Engineer: The target is the lysozyme inhibitor LprI-like N-terminal domain-containing protein from Pseudomonas, possibly just one domain of it. The binder covers a mostly helical surface that mixes a greasy patch with basic and acidic side chains. The binder is a small helical protein of 80 residues.

Target sequence: MRFYLFAFGLTALVAFQPAFAMDEEDYSATFNTCLDESKGTTRDMLSCISAETKLQDTRLNEAYQNTMATFSDPQKAKLKETQRLWIKYRDANCSLYTNATGGTIDALNTASCLLDMTKARADELSRFTEQDPSL

Starting binder, the first template: MEESREIARELLELLSRNFDRDPDFVEEVLALLEKLAEDNPEFAELKEKFEEYYDDDDDYQAYSDARREIQLFLLIFLAQ

Modelled complex:
Amino acid sequence: MRFYLFAFGLTALVAFQPAFAMDEEDYSATFNTCLDESKGTTRDMLSCISAETKLQDTRLNEAYQNTMATFSDPQKAKLKETQRLWIKYRDANCSLYTNATGGTIDALNTASCLLDMTKARADELSRFTEQDPSL
Amino acid sequence: MEESREIARELLELLSRNFDRDPDFVEEVLALLEKLAEDNPEFAELKEKFEEYYDDDDDYQAYSDARREIQLFLLIFLAQ
């Protein structure tokens, strides 16, 4: 296997490169395998989403604790409050899908919302301790 | 079985409309989980976790985890 530095034309793309989540990656390989094996059933897909959400919860909890350990006391207070607001917002936002159509898609959309927001928050908080200083 | 599914729908609806930890909301969540646990033992573990963390004022993460685990399990339970 060859690892090129690539020097990926990142310098050519840097002028366009916003500071948003460019390393938003697909979920775990286990999740993808789980979904592939669940073909045709809502219940099995929900089980896959639930398992991946537990992994993303672990990531979020670790990112939160690592960031708290890094922050000064004033920043700790801000982080605690933003996390409180985020949890309330996540639950309210994902509730928009609960019973929205009355069909089985509602459950998948609700569960996917909970997973997606949990991963995005874990990614966001991880940046405070993994920030690329070149940005 | 049919009664459990109706209770599960009631709990899911309750969670979809209440986003704070007021005492009446918490009491109702615990009561519904206790009823569900009579025939579905997985709900007993969910009840214990929610009961442990609903009043954690220092860190909302434990409450968040407990709440989300209930929601996801209800969705799976109702998809049967």

What does each part of the binder meet there?

Analyst: The binder's last helix does most of the work. Its Leu72, Leu75 and Ile76 cover the greasy patch, which includes the target's Leu46, Ala111 and Leu114. Further up that helix, Tyr60, Gln61 and Ser64 meet the target's Tyr64, Arg84 and Ile87, while Arg67 and Arg68 pair with the target's Asp91 and Asp57. The first helix and the loop after it reach the target's Lys88, Ala92, Thr98 and Asn99. Nothing here has been measured in a binding experiment; the structures and the effects of mutations are all computed.

Engineer: The first variant carries phenylalanine 19 to tyrosine and leucine 72 to alanine. Phe19, in the loop, lies against the target's Lys88, Asp91, Ala92 and Ser95; Leu72, on the last helix, covers the target's Ser50, Thr53, Ala111 and Leu114. Is predicted binding higher or lower after both?

Analyst: Lower, by the predictions, so the template stays. Tyr19 keeps its neighbors except the target's Ser95, while Ala72 retains only a faint touch on the target's Ser50. The likely cost is lost side-chain contact, mostly at 72, but the pair can't be separated.

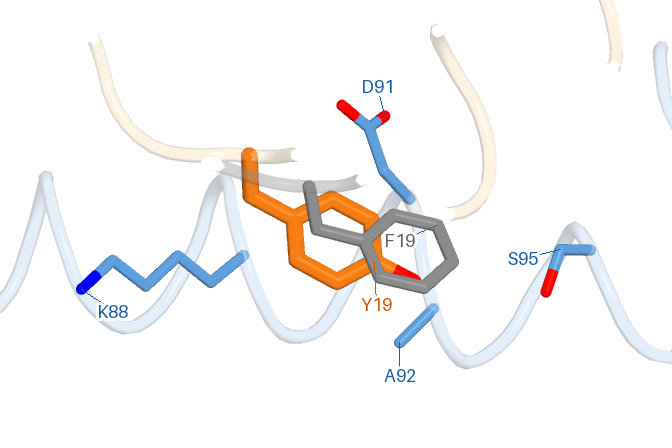
Close-up of phenylalanine 19 to tyrosine, with the old side chain in gray, the new one in orange and the target's Lys88, Asp91, Ala92 and Ser95 in blue. The close-ups each come from a single predicted structure, whose polar contacts are dashed; some don't hold up in repeat predictions, and the text doesn't count them.

Engineer: Next, serine 64 to isoleucine, alone. Ser64 sits on the last helix, touching the target's Ile87 and hydrogen-bonding to its Arg90. Does this mutation reduce the binder's predicted affinity?

Analyst: Yes, it is predicted to reduce it, and by a lot. The template is unchanged. Ile64 still touches the target's Ile87 but loses the hydrogen bond to Arg90, and nearby Gln61 loses its contact with the target's Leu60. Isoleucine is probably too bulky for this spot.

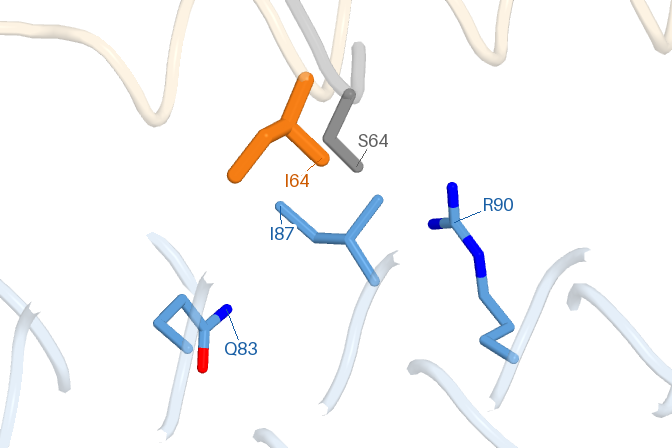
Close-up of serine 64 to isoleucine, with the target's Gln83, Ile87 and Arg90.

Engineer: Now two mutations on the last helix: glutamine 61 to methionine and serine 64 to alanine. Gln61 touches the target's Leu60, Tyr64 and Gln83, with hydrogen bonds to Asn61 and Gln83; Ser64 has the contacts just described. Does the pair leave predicted affinity intact?

Analyst: No, affinity is predicted to increase, and this variant becomes the template. Met61 keeps the three packing contacts without the hydrogen bonds. Ala64 stays against the target's Ile87, and its backbone now hydrogen-bonds to Arg90. A plausible reason is that flexible, greasy methionine suits the target's Leu60 and Tyr64, while alanine stays small; the two shares are unknown.

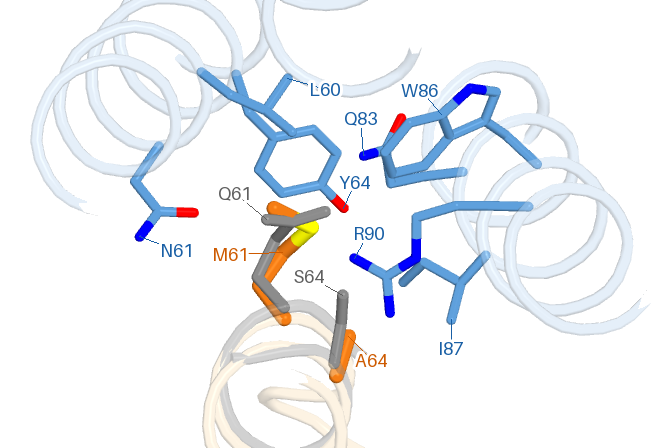
Close-up of glutamine 61 to methionine and serine 64 to alanine, with the target's Leu60, Asn61, Tyr64, Gln83, Trp86, Ile87 and Arg90.

Engineer: Then glutamate 13 to leucine with alanine 64 to glutamate. Glu13, on the first helix, hydrogen-bonds to the target's Asn99; Ala64 touches the target's Ile87 and Arg90 as you describe. Is predicted binding higher or lower?

Analyst: Far lower, as modelled, and the template holds. Leu13 finds no lasting partner on the target. Glu64 gains a salt bridge with the target's Arg90 but comes near the like-charged Asp57, and contacts from the first helix and loop fall away, including Asp20's salt bridge with the target's Lys88. The new charge near Asp57 may hurt, though either mutation could contribute.

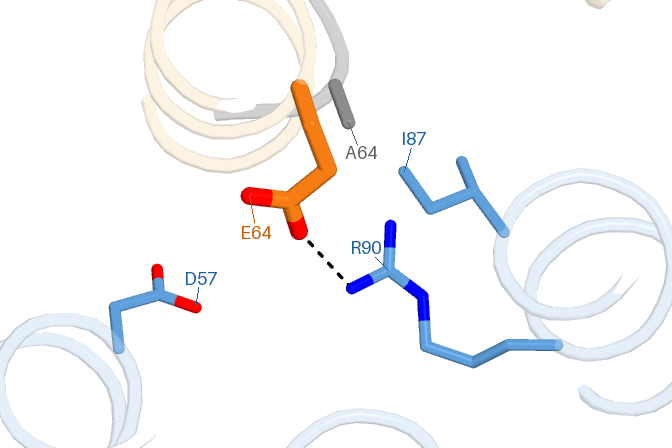
Close-up of alanine 64 to glutamate, with the target's Asp57, Ile87 and Arg90.

Engineer: Three at once: phenylalanine 19 to tryptophan, tyrosine 60 to tryptophan and arginine 67 to lysine. Phe19 has its four neighbors as before, Tyr60 touches the target's Arg84 and Ile87, and Arg67 touches and salt-bridges the target's Asp91. Does this reduce predicted affinity?

Analyst: Yes, a large reduction is predicted, so the template remains. Trp19 keeps only the target's Lys88, Trp60 only Arg84, and Lys67 holds the salt bridge without the wider contact. The larger tryptophans may fit poorly, but no single mutation can be blamed.

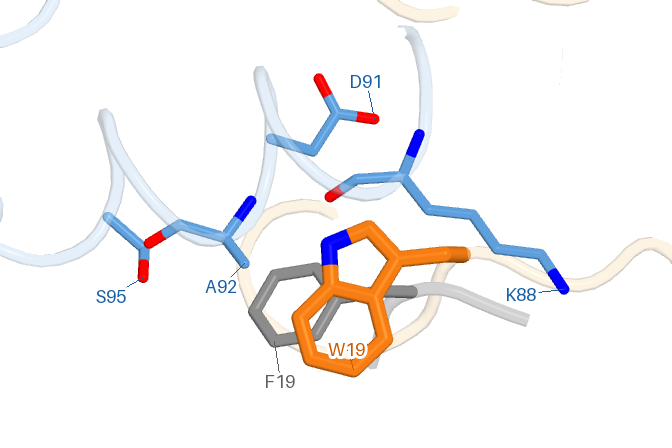
Close-up of phenylalanine 19 to tryptophan, with the target's Lys88, Asp91, Ala92 and Ser95.

Engineer: On the first helix, leucine 12 to threonine and serine 16 to glycine. Both old residues rest on the target's Thr98. Does predicted affinity stay intact?

Analyst: No, it is predicted to drop sharply, and the template stands. Thr12 only grazes the target's Thr98, and Gly16 only grazes Asp91 and Ser95. Both side chains shrink, which probably loosens this edge; glycine can also weaken a helix. The pair doesn't say which matters more.

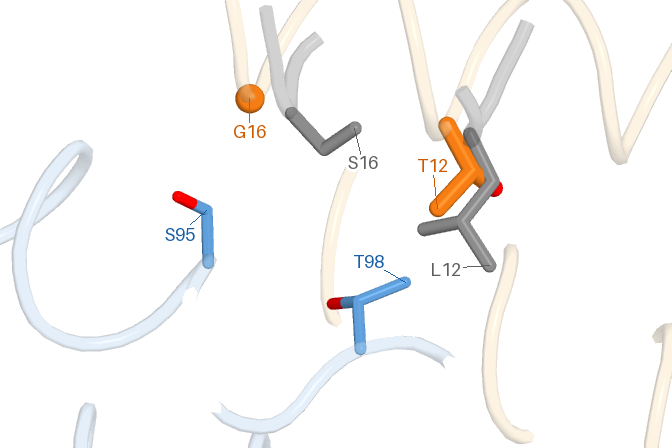
Close-up of leucine 12 to threonine and serine 16 to glycine, with the target's Ser95 and Thr98.

Engineer: Another triple on the last helix: aspartate 65 to asparagine, arginine 67 to aspartate and leucine 72 to lysine. Asp65 hydrogen-bonds to the target's Asn61 but sits close to its Asp57, a like charge. Arg67 salt-bridges the target's Asp91, and Leu72 covers Ser50, Thr53, Ala111 and Leu114. Higher or lower predicted binding?

Analyst: Much lower, according to the predictions; the template is kept. The model can't place this binder reliably, so there are no new contacts worth reading. Aspartate at 67 would set a negative charge toward the target's Asp91, and lysine at 72 would put charge by a greasy patch. Either could be responsible.

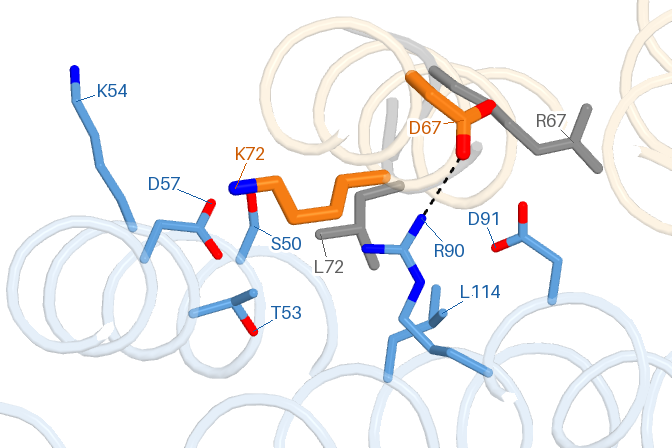
Close-up of leucine 72 to lysine and arginine 67 to aspartate, with the target's Ser50, Thr53, Lys54, Asp57, Arg90, Asp91 and Leu114.

Engineer: Tyrosine 60 to phenylalanine, with leucine 75 to methionine. Tyr60 touches the target's Arg84 and Ile87; Leu75, lower on the same helix, touches Leu46, Ala107, Thr110 and Ala111. Does the pair reduce predicted affinity?

Analyst: No, it is predicted to raise it, and this variant becomes the template. Phe60 now also reaches the target's Tyr64, Lys80 and Gln83. Met75 keeps its neighbors except Leu46. The broader contact at 60 may explain the gain, but the mutations were not tested apart.

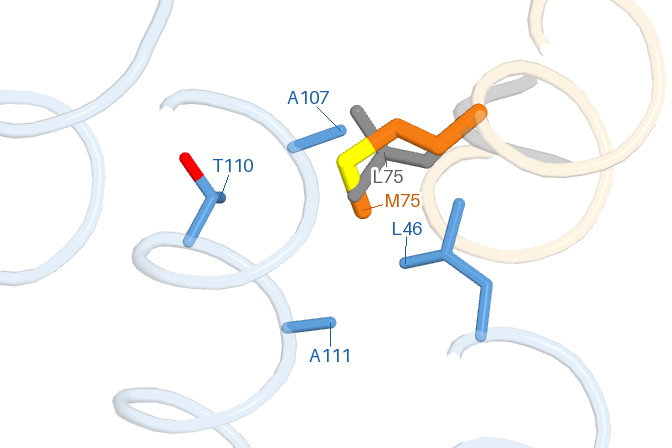
Close-up of leucine 75 to methionine, with the target's Leu46, Ala107, Thr110 and Ala111.

Engineer: A single mutation in the loop: aspartate 20 to glutamate. Asp20 forms a salt bridge with the target's Lys88. Is predicted affinity left intact?

Analyst: Yes, essentially intact in the predictions, so the template doesn't change. Glu20 keeps the salt bridge and lies against the target's Lys88, while Phe19 gives up its own contact with that lysine. The same charge on a longer side chain seems to do the same job.

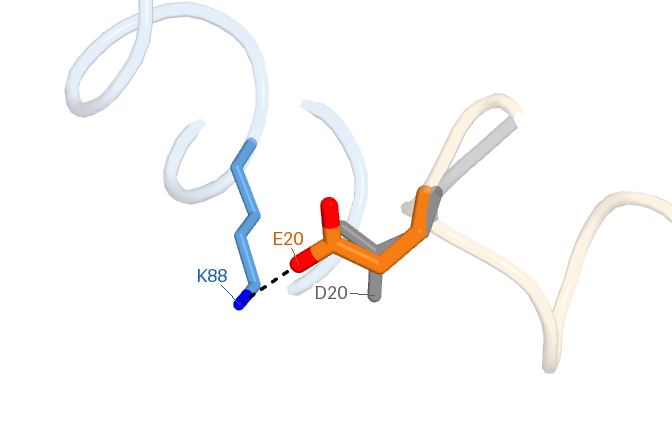
Close-up of aspartate 20 to glutamate, with the target's Lys88.

Engineer: Aspartate 57 to tyrosine and phenylalanine 60 to arginine. The backbone of the binder's Asp57, in the loop before the last helix, hydrogen-bonds to the target's Arg84. Phe60 touches the target's Tyr64, Lys80, Gln83, Arg84 and Ile87. Which way does predicted binding go?

Analyst: Lower, it is predicted, and the template stays. Tyr57 lies against the target's Arg84, but Arg60 merely brushes Gln65. The pair removes a negative charge and adds a positive one close to the target's Lys80 and Arg84, a likely source of repulsion.

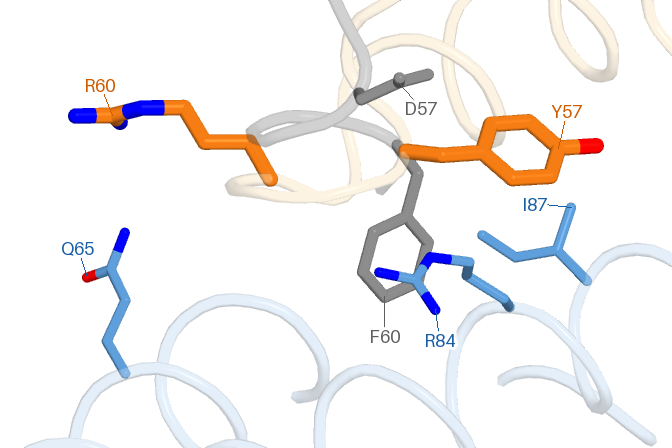
Close-up of phenylalanine 60 to arginine and aspartate 57 to tyrosine, the old binder laid onto the new pose, with the target's Gln65, Arg84 and Ile87.

Engineer: Aspartate 65 to serine, alone. Asp65 hydrogen-bonds to the target's Asn61 and sits against its like-charged Asp57. Does this reduce predicted affinity?

Analyst: No, the prediction is that it raises it, and the variant becomes the template. Ser65 gives up the target's Asn61 and hydrogen-bonds to Asp57 instead. Removing a negative charge beside another is the likely benefit, and here one mutation accounts for the change.

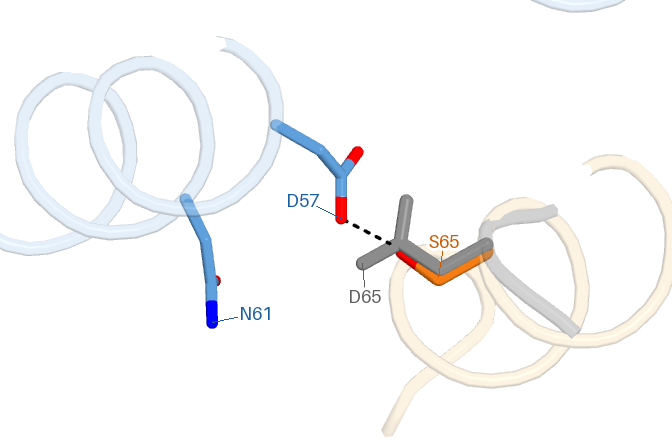
Close-up of aspartate 65 to serine, with the target's Asp57 and Asn61.

Engineer: Alanine 64 to valine and alanine 79 to threonine. Ala64 touches the target's Ile87; Ala79, near the binder's end, touches the target's Arg43. Does predicted affinity survive intact?

Analyst: No, a steep drop is predicted, and the template is retained. Val64 still touches the target's Ile87, while Thr79 makes only faint contact with Thr42, Arg43 and Leu46. Ser16 and Phe19 also lose contacts. Added bulk at 64 may be a problem again, but threonine 79 could share the blame.

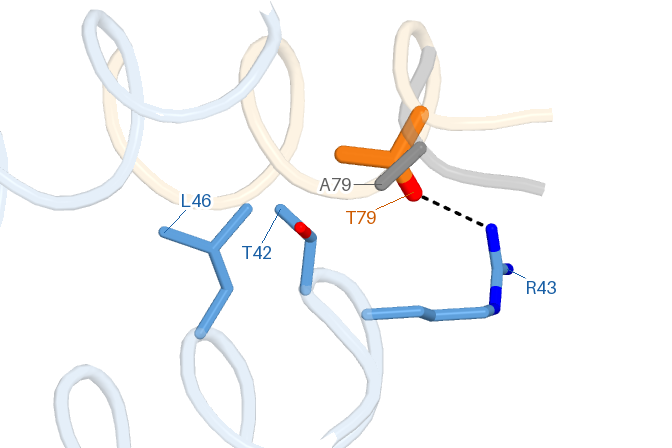
Close-up of alanine 79 to threonine, with the target's Thr42, Arg43 and Leu46.

Engineer: Methionine 61 to tryptophan and arginine 67 to isoleucine. Met61 touches the target's Leu60, Asn61, Tyr64 and Gln83; Arg67 salt-bridges the target's Asp91. Is predicted binding higher or lower?

Analyst: Far lower in the predictions, leaving the template as it was. Trp61 trades the target's Tyr64 for Ile87, and Ile67 has no steady partner. Arg68 picks up a contact with the target's Asp91, and Glu69 a salt bridge with Lys54, yet the first helix and loop lose contacts. The missing charge pair at 67 is a reasonable suspect, as is tryptophan's size.

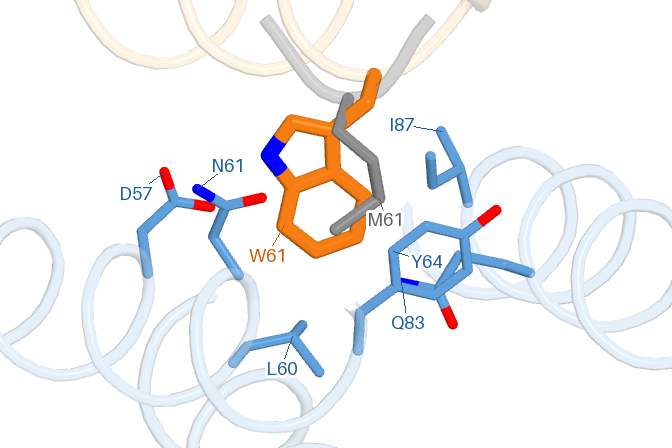
Close-up of methionine 61 to tryptophan, with the target's Asp57, Leu60, Asn61, Tyr64, Gln83 and Ile87.

Engineer: Glutamate 13 to aspartate, alone. Glu13 hydrogen-bonds to the target's Asn99. Does shortening it reduce predicted affinity?

Analyst: No, affinity is predicted to stay about where it is, and so does the template. Asp13 only skims the target's Asn99, so that hydrogen bond probably contributes little.

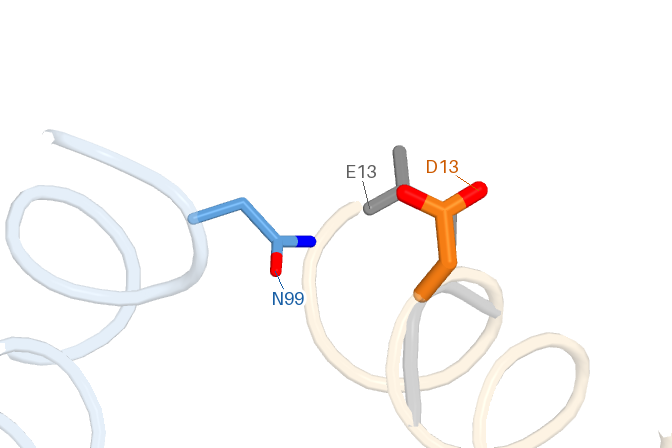
Close-up of glutamate 13 to aspartate, with the target's Asn99.

Engineer: Two histidines: arginine 68 to histidine and isoleucine 76 to histidine. Arg68 touches the target's Thr53 and salt-bridges its Asp57, though it sits near the like-charged Arg90. Ile76 touches the target's Arg43, Leu46 and Ser47. Is predicted affinity intact?

Analyst: No, it is predicted to fall, and the template stays put. His68 moves to the target's Leu114 and loses the salt bridge. His76 gains a hydrogen bond to the target's Ser47 but leaves Leu46. Polar histidine is probably a poor stand-in for isoleucine here, though the two effects are entangled.

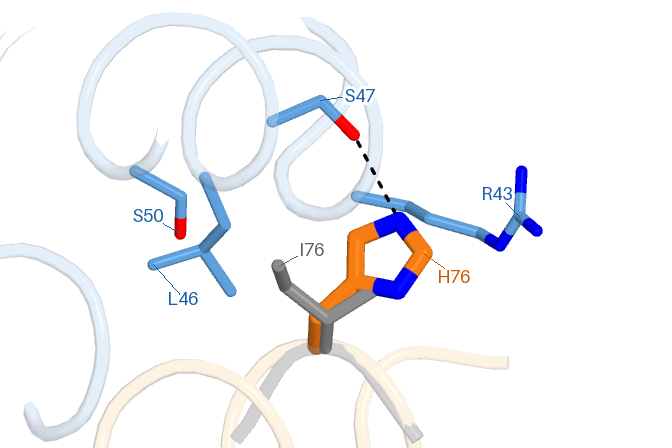
Close-up of isoleucine 76 to histidine, with the target's Arg43, Leu46, Ser47 and Ser50.

Engineer: Phenylalanine 19 to threonine, by itself. Phe19 touches the target's Lys88, Asp91, Ala92 and Ser95. Higher or lower?

Analyst: Lower, on the computed evidence; the template is unchanged. Thr19 keeps only the target's Asp91, and Glu13, Ser16 and Arg67 lose contacts too, although the binder's Asp57 gains a salt bridge with the target's Arg84. Threonine is likely too small to replace the aromatic ring.

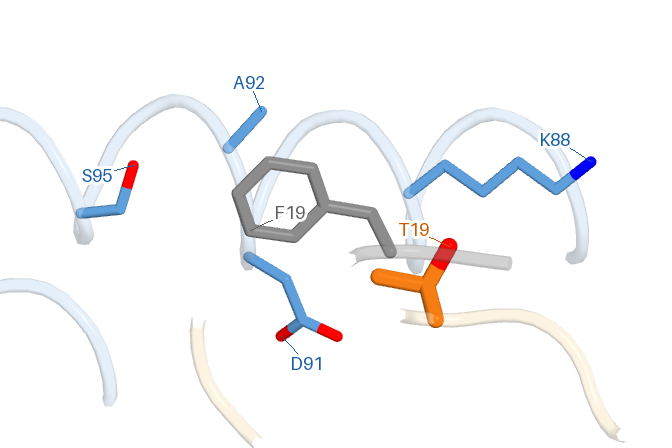
Close-up of phenylalanine 19 to threonine, with the target's Lys88, Asp91, Ala92 and Ser95.

Engineer: Phenylalanine 60 to serine and arginine 68 to isoleucine. Phe60 has its five neighbors, from the target's Tyr64 to Ile87, and Arg68 has its salt bridge with the target's Asp57. Does the pair reduce predicted affinity?

Analyst: No, it is predicted to leave it about the same, so the template carries on. Ser60 barely reaches the target's Ile87, and Ile68 moves to Leu114. Ala64's backbone regains its hydrogen bond to the target's Arg90, and Ser65 gains one to Asn61. The contacts don't clearly explain this even result; one mutation may offset the other.

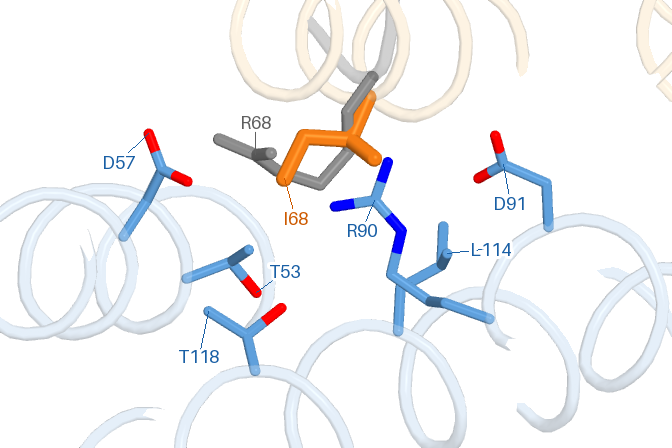
Close-up of arginine 68 to isoleucine, with the target's Thr53, Asp57, Arg90, Asp91, Leu114 and Thr118.

Engineer: Aspartate 20 to glutamate returns, with glutamate 52 to lysine and leucine 72 to asparagine. Asp20 salt-bridges the target's Lys88, Glu52 on the third helix has no steady target contact, and Leu72 covers the target's Ser50, Thr53, Ala111 and Leu114. Is predicted affinity intact?

Analyst: No, it is predicted to increase, and this variant becomes the template. Glu20 keeps its salt bridge, Lys52 still meets nothing on the target, and Asn72 swaps broad greasy contact for a hydrogen bond to Ser50. The binder's Asp55 and Asp57 gain salt bridges with the target's Arg84 and Lys80. Those charge pairs may account for the gain, but the trio can't be split.

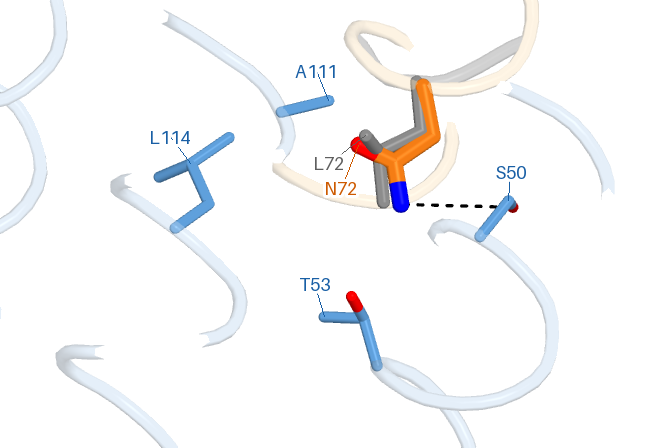
Close-up of leucine 72 to asparagine, with the target's Ser50, Thr53, Ala111 and Leu114.

Engineer: Which design ends up best?

Analyst: This last variant, predicted to bind far more strongly than the starting design. It carries glutamate 20, lysine 52, phenylalanine 60, methionine 61, alanine 64, serine 65, asparagine 72 and methionine 75.

Final binder sequence: MEESREIARELLELLSRNFERDPDFVEEVLALLEKLAEDNPEFAELKEKFEKYYDDDDDFMAYASARREIQNFLMIFLAQ

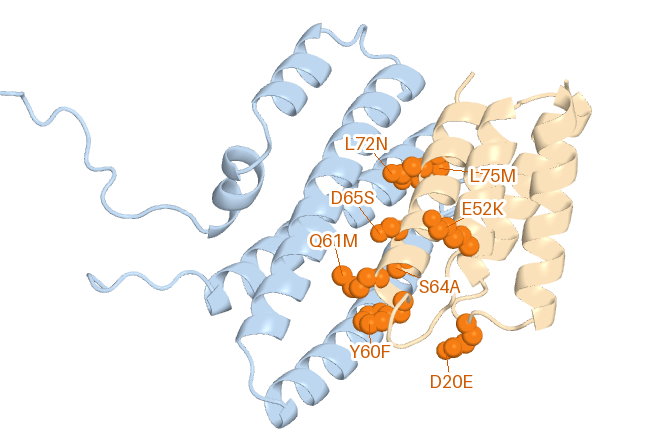
The whole final complex, with the target in pale blue, the binder in pale orange and the side chains that differ from the start as orange spheres.

Engineer: So what does this target want from a binder?

Analyst: The predictions favor a phenylalanine at 19, against the target's Asp91, Ala92 and Ser95: threonine alone is worse, and tyrosine and tryptophan appear only in losing combinations. Position 64 wants something small. Isoleucine alone is very costly, and valine and glutamate fare badly in company, while alanine is part of a gain.

Methionine at 61 and 75 and phenylalanine at 60 also arrive in winning pairs, so their individual worth is unsettled; serine at 60 is even tolerated alongside isoleucine 68. Leucine 12 and serine 16 look worth keeping as a pair, and so does isoleucine 76, though it was changed only together with arginine 68.

For charge, the predictions favor acidic side chains facing the target's Lys80, Arg84 and Lys88, with aspartate and glutamate equivalent at 20. Arginine at 67, facing the target's Asp91, is the safe choice, since every variant replacing it does far worse, always with other mutations present. At 65, near the target's Asp57, uncharged serine beats aspartate on its own. Position 72 is less clear: alanine and lysine sit in losing variants, asparagine in a winning one, so a leucine there isn't essential.

What to avoid is bulk at 64, a small side chain at 19, and negative charge crowding the target's Asp57.